The target is a NadR/Ttd14 AAA domain-containing protein from Chloroflexota.

Target sequence: MTNTPPTIAVVGPCASGKSTLIEKLKKRGYTAKHIAQEHSFVPDLWRKRAEPDVLIYLDVSFEESKQRQNISESPKSLYKNQIERLRHAREHADLFLNTTNLTPGEVFQQVQEYINQLKL

Starting minibinder sequence: QVNLSKEQKLQIEEVLKDIRLYKSMGPNGLEEAKNIAEQMAEAISDTPAQRKYVYDLFQKVLNQ

Co-folded model of the target and the binder:
């Protein structure tokens, strides 16, 4: 009994943990794609490029994003532009997860729990 | 000979603004600009030829 695993797309502002989550998901055999929606003024880039079965939105506060990037001079207006570019993806996300107070392991655990609860 | 749509050209200009801004933010900013360039050359492009052209264009700006 074999099922094709879902295609997962991960979006979110810079330093929300997208790449780390995708790496962990790939190690578990998932098809996971990083979609740079935060840098595109095309509102539904995530859908046009990935057509995912599951869309995961990883959120992070401006201050935590700046700290994680270690870019002390990053302007808030840049973060706000990213949030606006992500609006469509946020509205269509299957899972929204605020990562501001979570470790990468905690993020992965919550995502894994969500995926495991999906009807197969 | 690579043809880009009006929409693709507009996307390139917006991405270049972000690349230049991040590049100005020290070594960690430059690393982020490199990531953006790779990701958005893929995202903007419909063909491998377009992807290479856009990527090379972004690399020129990164190397200035």
């Amino acid at each position: 009994m074999t099922n094709t695993p879902p295609t997962i797309a991960v979006v979110g502002p810079c330093a929300s943990g997208k790449s780390t989550l995708i790496e962990k998901l790939k190690k578990r055999g998932y098809t996971a794609k990083h979609i740079a929606q935060e840098h595109s003024f095309v509102p539904d880039l995530w859908r046009k490029r990935a057509e995912p079965d599951v869309l995961i939105y990883l959120d992070v506060s401006f201050e935590e994003s700046k700290q994680r990037q270690n870019i002390s001079e990053s302007p808030k207006s840049l973060y706000k532009n990213q949030i606006e570019r992500l609006r469509h993806a946020r509205e269509h996300a299957d899972l929204f997860l605020n990562t501001t107070n979570l470790t990468p392991g905690e993020v992965f655990q919550q995502v894994q729990e969500y995926i495991n609860q999906l009807k197969l | 000979q690579v043809n880009l749509s009006k929409e693709q050209k507009l996307q390139i200009e917006e991405v270049l603004k972000d690349i230049r801004l991040y590049k100005s933010m020290g070594p960690n900013g430059l690393e982020e600009a490199k990531n953006i360039a790779e990701q958005m050359a893929e995202a903007i492009s419909d063909t491998p030829a377009q992807r290479k052209y856009v990527y090379d264009l972004f690399q020129k700006v990164l190397n200035q």

All structures are computed, and each reported effect rests on a prediction of the interface rather than a measurement.

## Mutant 1: E32N, E42R

Benchmarked against the starting design, the E32N/E42R mutant ranks about equally for predicted binding. In binder helix 2, E32 only grazes target C14, H39 and Q69, whereas N32 hydrogen-bonds to Q69. Binder position 42 loses a marginal contact with target R49. Both positions appear peripheral, and the starting sequence remains the working design.

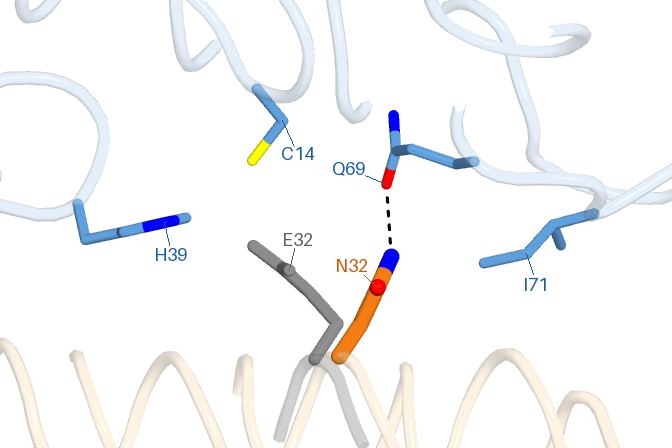
E32N near target C14, H39, Q69 and I71, with the old side chain gray, the new one orange and target residues blue. Only one of the repeated predictions is pictured each time, with dashes for its possible hydrogen bonds; the text counts only contacts that most of the models share.

## Mutant 2: E7I, Q11E

The predicted binding outcome for E7I with Q11E, compared with the working design, is a gain. In binder helix 1, position 7 only brushes the target before and after. Binder Q11 rests against target F41 and V42, while E11 packs against S40 and F41 and hydrogen-bonds to S40 and the F41 backbone. A carboxylate plausibly suits the donors of this loop, although neither change is tested alone. Both are carried forward.

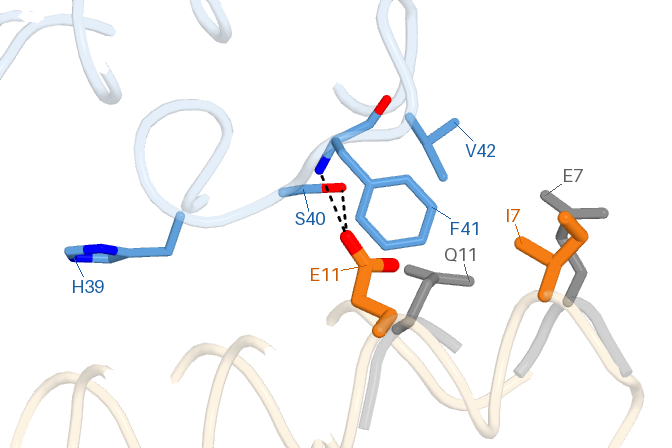
Q11E and E7I with target H39, S40, F41 and V42.

## Mutant 3: M25I

Relative to the working design, M25I weakens the modelled association. In binder helix 1, M25 lies against target I71, S74 and P75, and isoleucine loses the P75 contact. The shorter, branched side chain probably cannot span this loop, and methionine stays.

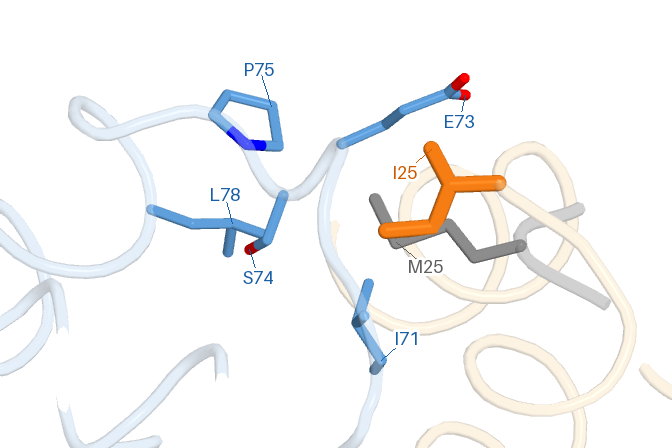
M25I beside target I71, S74 and P75.

## Mutant 4: E32Q, A43D

The E32Q/A43D mutant is predicted to perform better against the target than the working design. In binder helix 2, D43 keeps alanine's backbone hydrogen bond to target R49 and adds a bond to the target A36 backbone. Binder Q32 remains marginal, and binder N28 loses its packing against target I71. The new hydrogen bond is a plausible cause, but the changes are not separated. Both are kept.

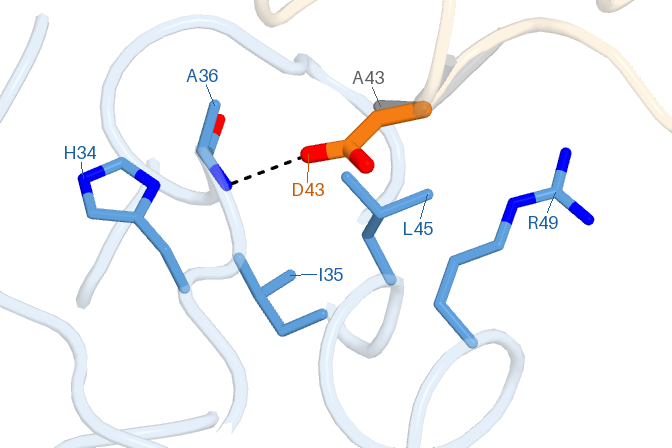
A43D among target A36, L45 and R49.

## Mutant 5: Y22W, M25W

Bearing Y22W and M25W, the binder is expected to bind far less strongly than the working design. In binder helix 1, Y22 packs against target I71 and L78 and hydrogen-bonds to Q82, while binder M25 covers the adjoining loop. The mutant cannot be placed reliably, so crowding by neighboring indole rings is only a conjecture.

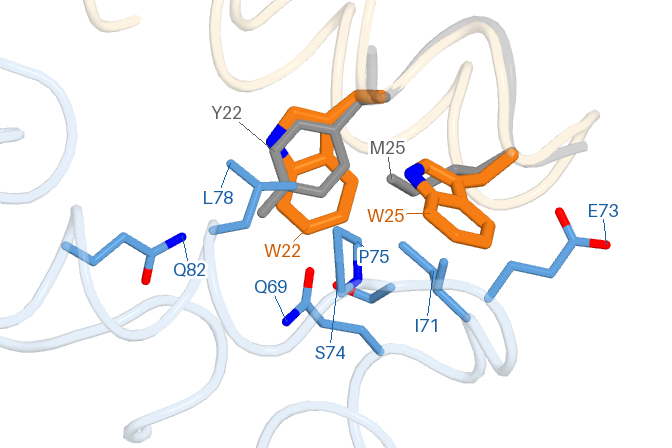
Y22W and M25W laid onto the earlier design's pose, near target I71, P75, L78 and Q82.

## Mutant 6: D43E

For D43E, the computed binding verdict against the working design is neutral. Glutamate preserves aspartate's hydrogen bonds, adds packing against target A36 and L45, and forms a salt bridge with R49. Binder Q39 shifts from target H34 to A36. The contacts do not explain the absence of a gain, and the binder keeps D43.

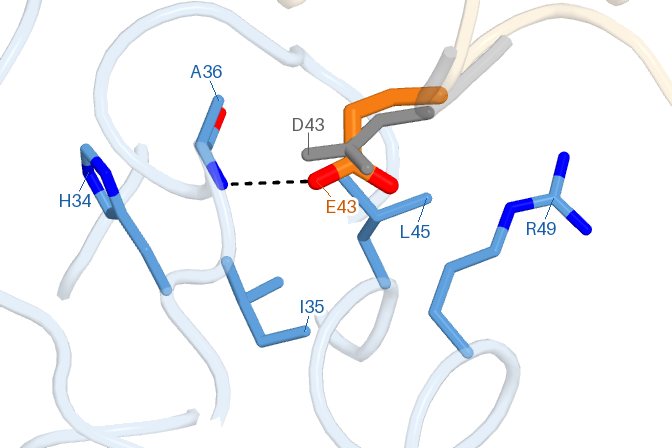
D43E with target H34, A36, L45 and R49.

## Mutant 7: E11Q, M25F

Set against the working design, E11Q/M25F ranks far lower for predicted binding. Binder Q11 keeps the hydrogen bond to target S40 but loses that to the F41 backbone. Binder F25 adds target E73 and L78 to methionine's contacts, and binder Q39 gains target A36. The wider packing apparently fails to offset the lost bond, or the rigid ring may itself fit poorly.

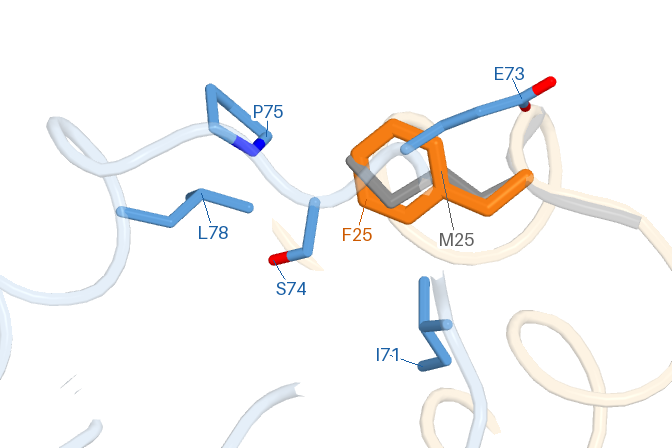
M25F against target I71, E73, S74, P75 and L78.

## Mutant 8: E11M

With the working design as the reference, the predicted outcome for E11M is a large loss. Methionine packs against target F41, V42 and L45 but gives up the hydrogen bonds to S40 and the F41 backbone. This isolated change suggests that hydrophobic contact cannot replace polar anchoring at binder position 11.

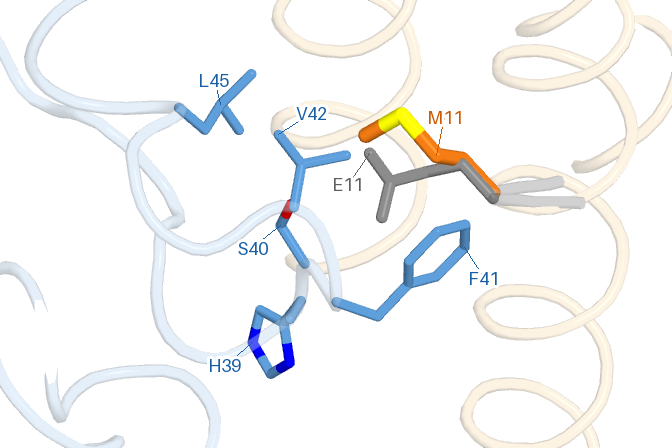
E11M near target S40, F41, V42 and L45.

## Mutant 9: E14D, I36R

Relative to the working design, E14D with I36R greatly weakens the predicted association. Beforehand, binder E14 in helix 1 lies against target F41, and binder I36 in helix 2 against target H39. No dependable pose emerges for the mutant. Aspartate may be too short, or arginine too long and polar for its packing site.

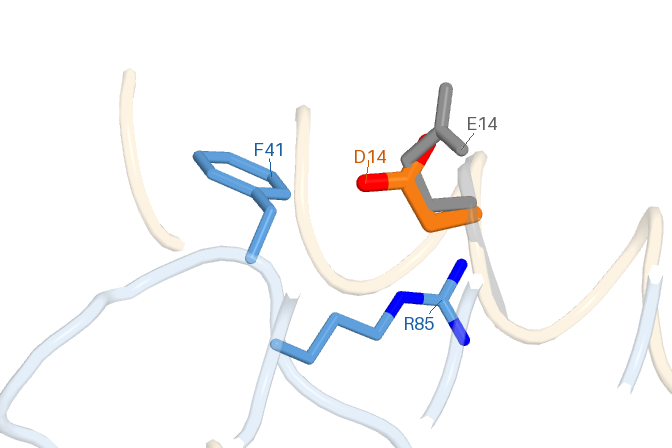
E14D laid onto the earlier design's pose, with target F41 and R85.

## Mutant 10: E11Q, D43A

The E11Q/D43A mutant performs worse than the working design in the prediction. These reversions remove the hydrogen bonds to the backbones of target F41 and A36, while those to S40 and R49 persist. Because binder I7 and Q32 are still present, the loss supports a role for at least one of the two carboxylates.

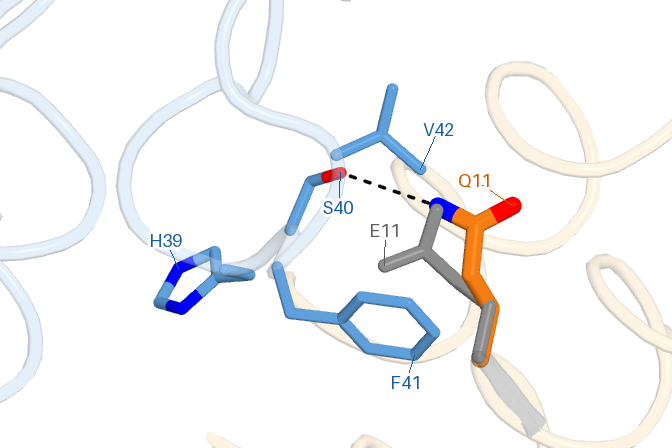
E11Q beside target S40, F41 and V42.

## Mutant 11: E11A, Y22V

With E11A and Y22V, the binder is predicted to bind much less strongly than the working design. Its placement is uncertain, but alanine lacks the group that bonds to target S40 and F41. Valine lacks both the ring that covers target I71 and L78 and the hydroxyl for Q82. Helix 1 of the binder may thus lose its hold at separate sites.

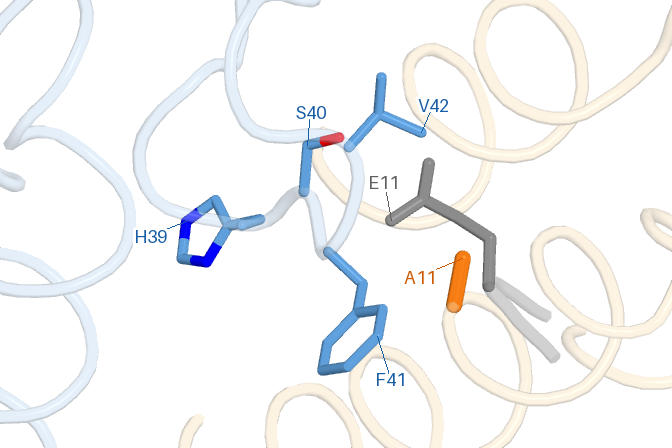
E11A with target H39, S40, F41 and V42.

## Mutant 12: S24K, D43K

For S24K with D43K, the modelled binding verdict is strongly unfavorable relative to the working design. Binder S24, in helix 1, has no persistent target contact, whereas binder D43 bonds to target A36 and R49. Lysine at 43 could be repelled by that arginine, although the mutant has no reliable pose and S24K is not tested separately.

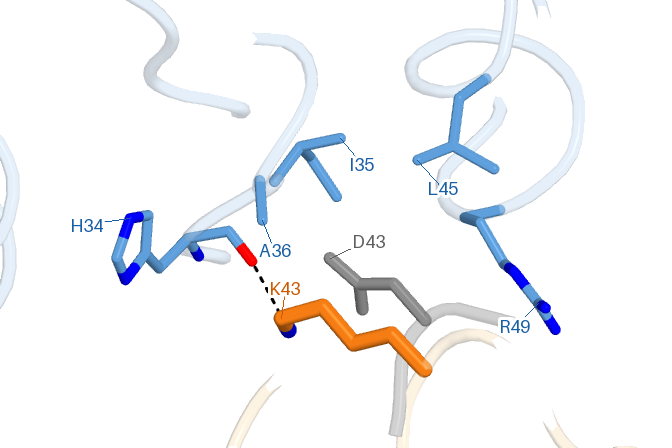
D43K near target A36, L45 and R49.

## Mutant 13: I7G, I36H

Benchmarked against the working design, I7G/I36H ranks far lower for computed binding. Binder I7 only skims target F41 and V42, while binder I36 packs against target H39. The new contacts cannot be assigned with confidence. Glycine may destabilize helix 1, and histidine may be a poor substitute for aliphatic packing.

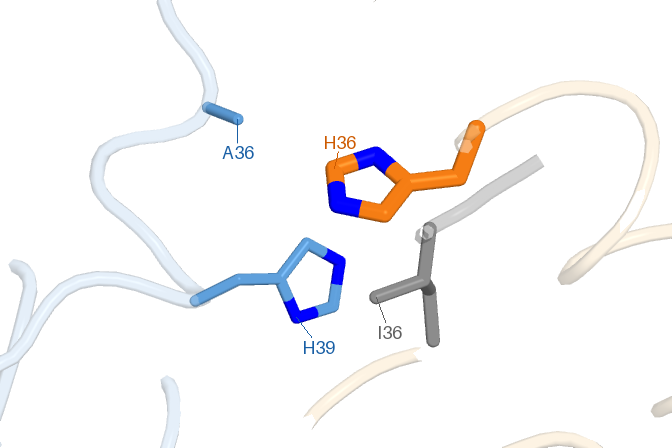
I36H beside target A36 and H39.

## Mutant 14: E11A, E14R

The expected binding outcome for E11A with E14R is a large loss from the working design. Both binder glutamates contact target F41, and the mutant has no trustworthy pose. Alanine cannot make glutamate's side-chain hydrogen bonds, and arginine would bring positive charge near target R85. Either could account for the result.

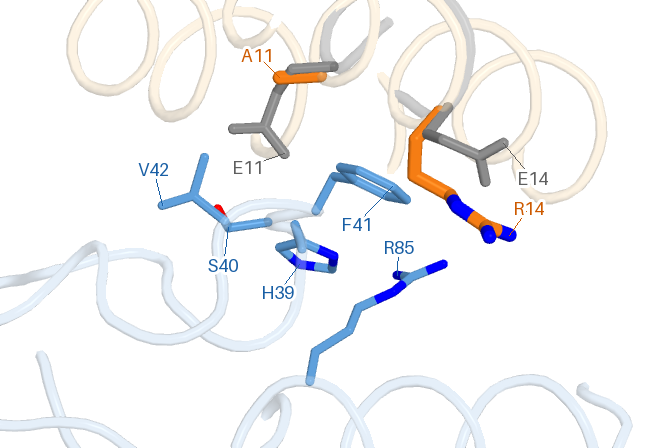
E11A and E14R with target S40, F41 and R85.

## Mutant 15: E11D, D43S

Compared with the working design, E11D with D43S sharply weakens the modelled association. Binder D11 retains glutamate's contacts with target S40 and F41, while binder S43 loses the bond to the target A36 backbone. The contacts do not explain the size of the drop, since E11Q/D43A also loses that bond at a smaller cost.

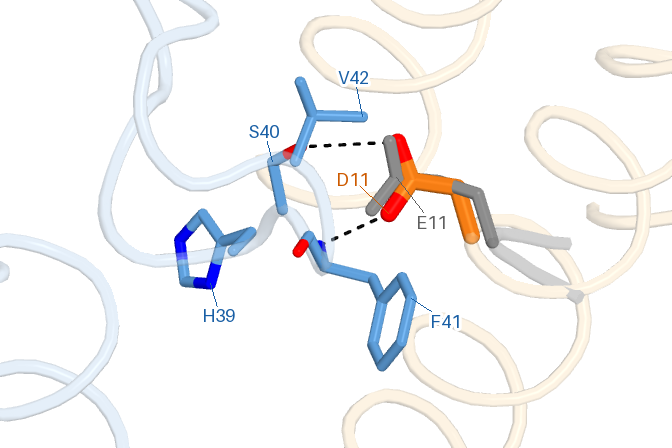
E11D near target H39, S40, F41 and V42.

## Mutant 16: Y22H, D43L

The Y22H/D43L mutant is predicted to perform far worse than the working design. Its binding geometry is unresolved. Histidine offers less hydrophobic surface than tyrosine to target I71 and L78, and a leucine side chain cannot hydrogen-bond to target A36, so both changes may contribute.

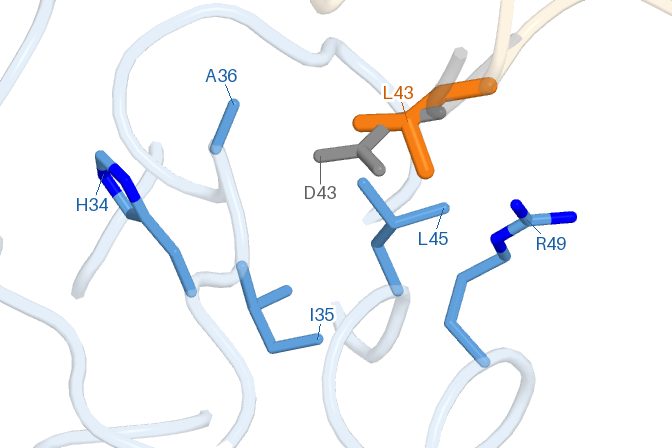
D43L among target A36, L45 and R49.

## Mutant 17: L10M, M40T

Carrying L10M and M40T, the binder is computed to bind far less strongly than the working design. Position 10 in binder helix 1 still packs against target F41. In binder helix 2, M40 spans target A36, H39 and S40, but threonine reaches only H39. That lost packing may outweigh the new contacts of binder E11, D18 and D43 with target V42, H39 and L45, respectively.

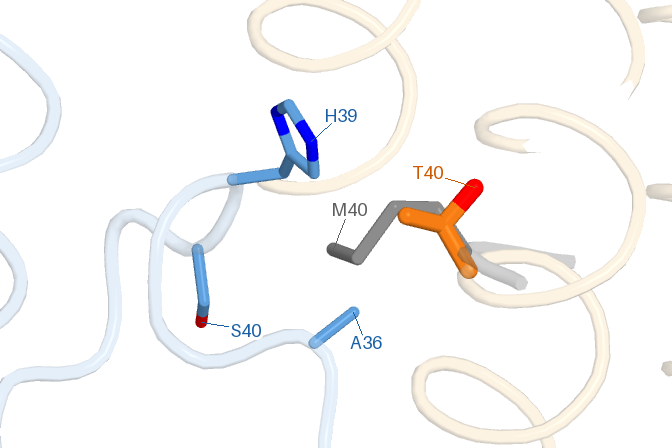
M40T against target A36, H39 and S40.

## Mutant 18: D18Q

For D18Q, the predicted binding verdict against the working design is favorable. In binder helix 1, D18 forms a salt bridge with target R85. Glutamine hydrogen-bonds to R85 instead, packs against target H39 and bonds to its side chain and backbone. Binder Q39 also gains contact with target A36. The longer amide, both a donor and an acceptor, appears to more than repay the lost charge pair, and the change is kept.

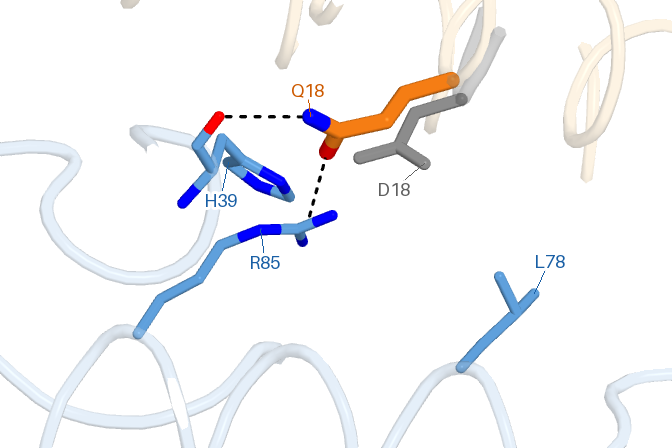
D18Q with target H39, L78 and R85.

## Final design

The best design carries E7I, Q11E, D18Q, E32Q and A43D. It ranks far above the start for predicted binding, and its interface is modelled with confidence.

Final sequence: QVNLSKIQKLEIEEVLKQIRLYKSMGPNGLEQAKNIAEQMAEDISDTPAQRKYVYDLFQKVLNQ

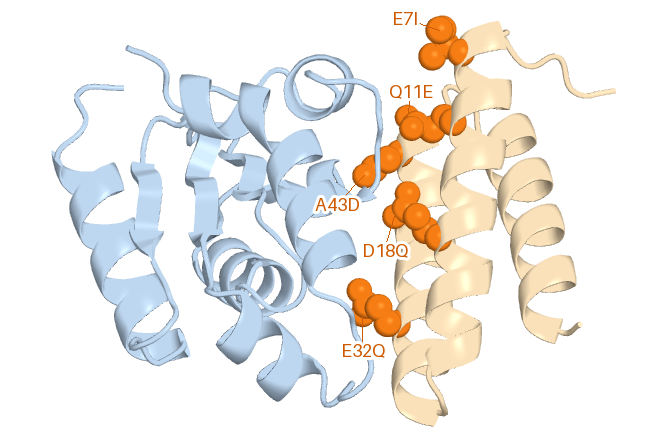
The whole final complex, with the target pale blue, the binder pale orange and side chains that differ from the start as orange spheres.

## What the predictions favor

On binder helix 1, the predictions favor glutamate at 11, bonded to target S40 and the F41 backbone, and glutamine at 18, bridging target H39 and R85. Binder L10 and E14 pack against target F41, and E14 also pairs with target R85. Binder L21, Y22 and M25 cover the surface around target I71, P75 and L78, with flexible methionine preferred to isoleucine at 25.

On binder helix 2, they favor hydrophobic I36 and M40 against target H39, and either aspartate or glutamate at 43 near target A36 and R49. That arginine also engages the backbone of binder residues 43 to 45 and the carboxylate of binder D46.

Single changes support the preferences at binder positions 11, 18 and 25, while the other tested preferences rest mainly on paired changes. Within that limit, the predictions disfavor replacing binder E11, E14 or Y22, aromatic rings at 25, arginine or histidine at 36, threonine at 40, and removing the acid at 43.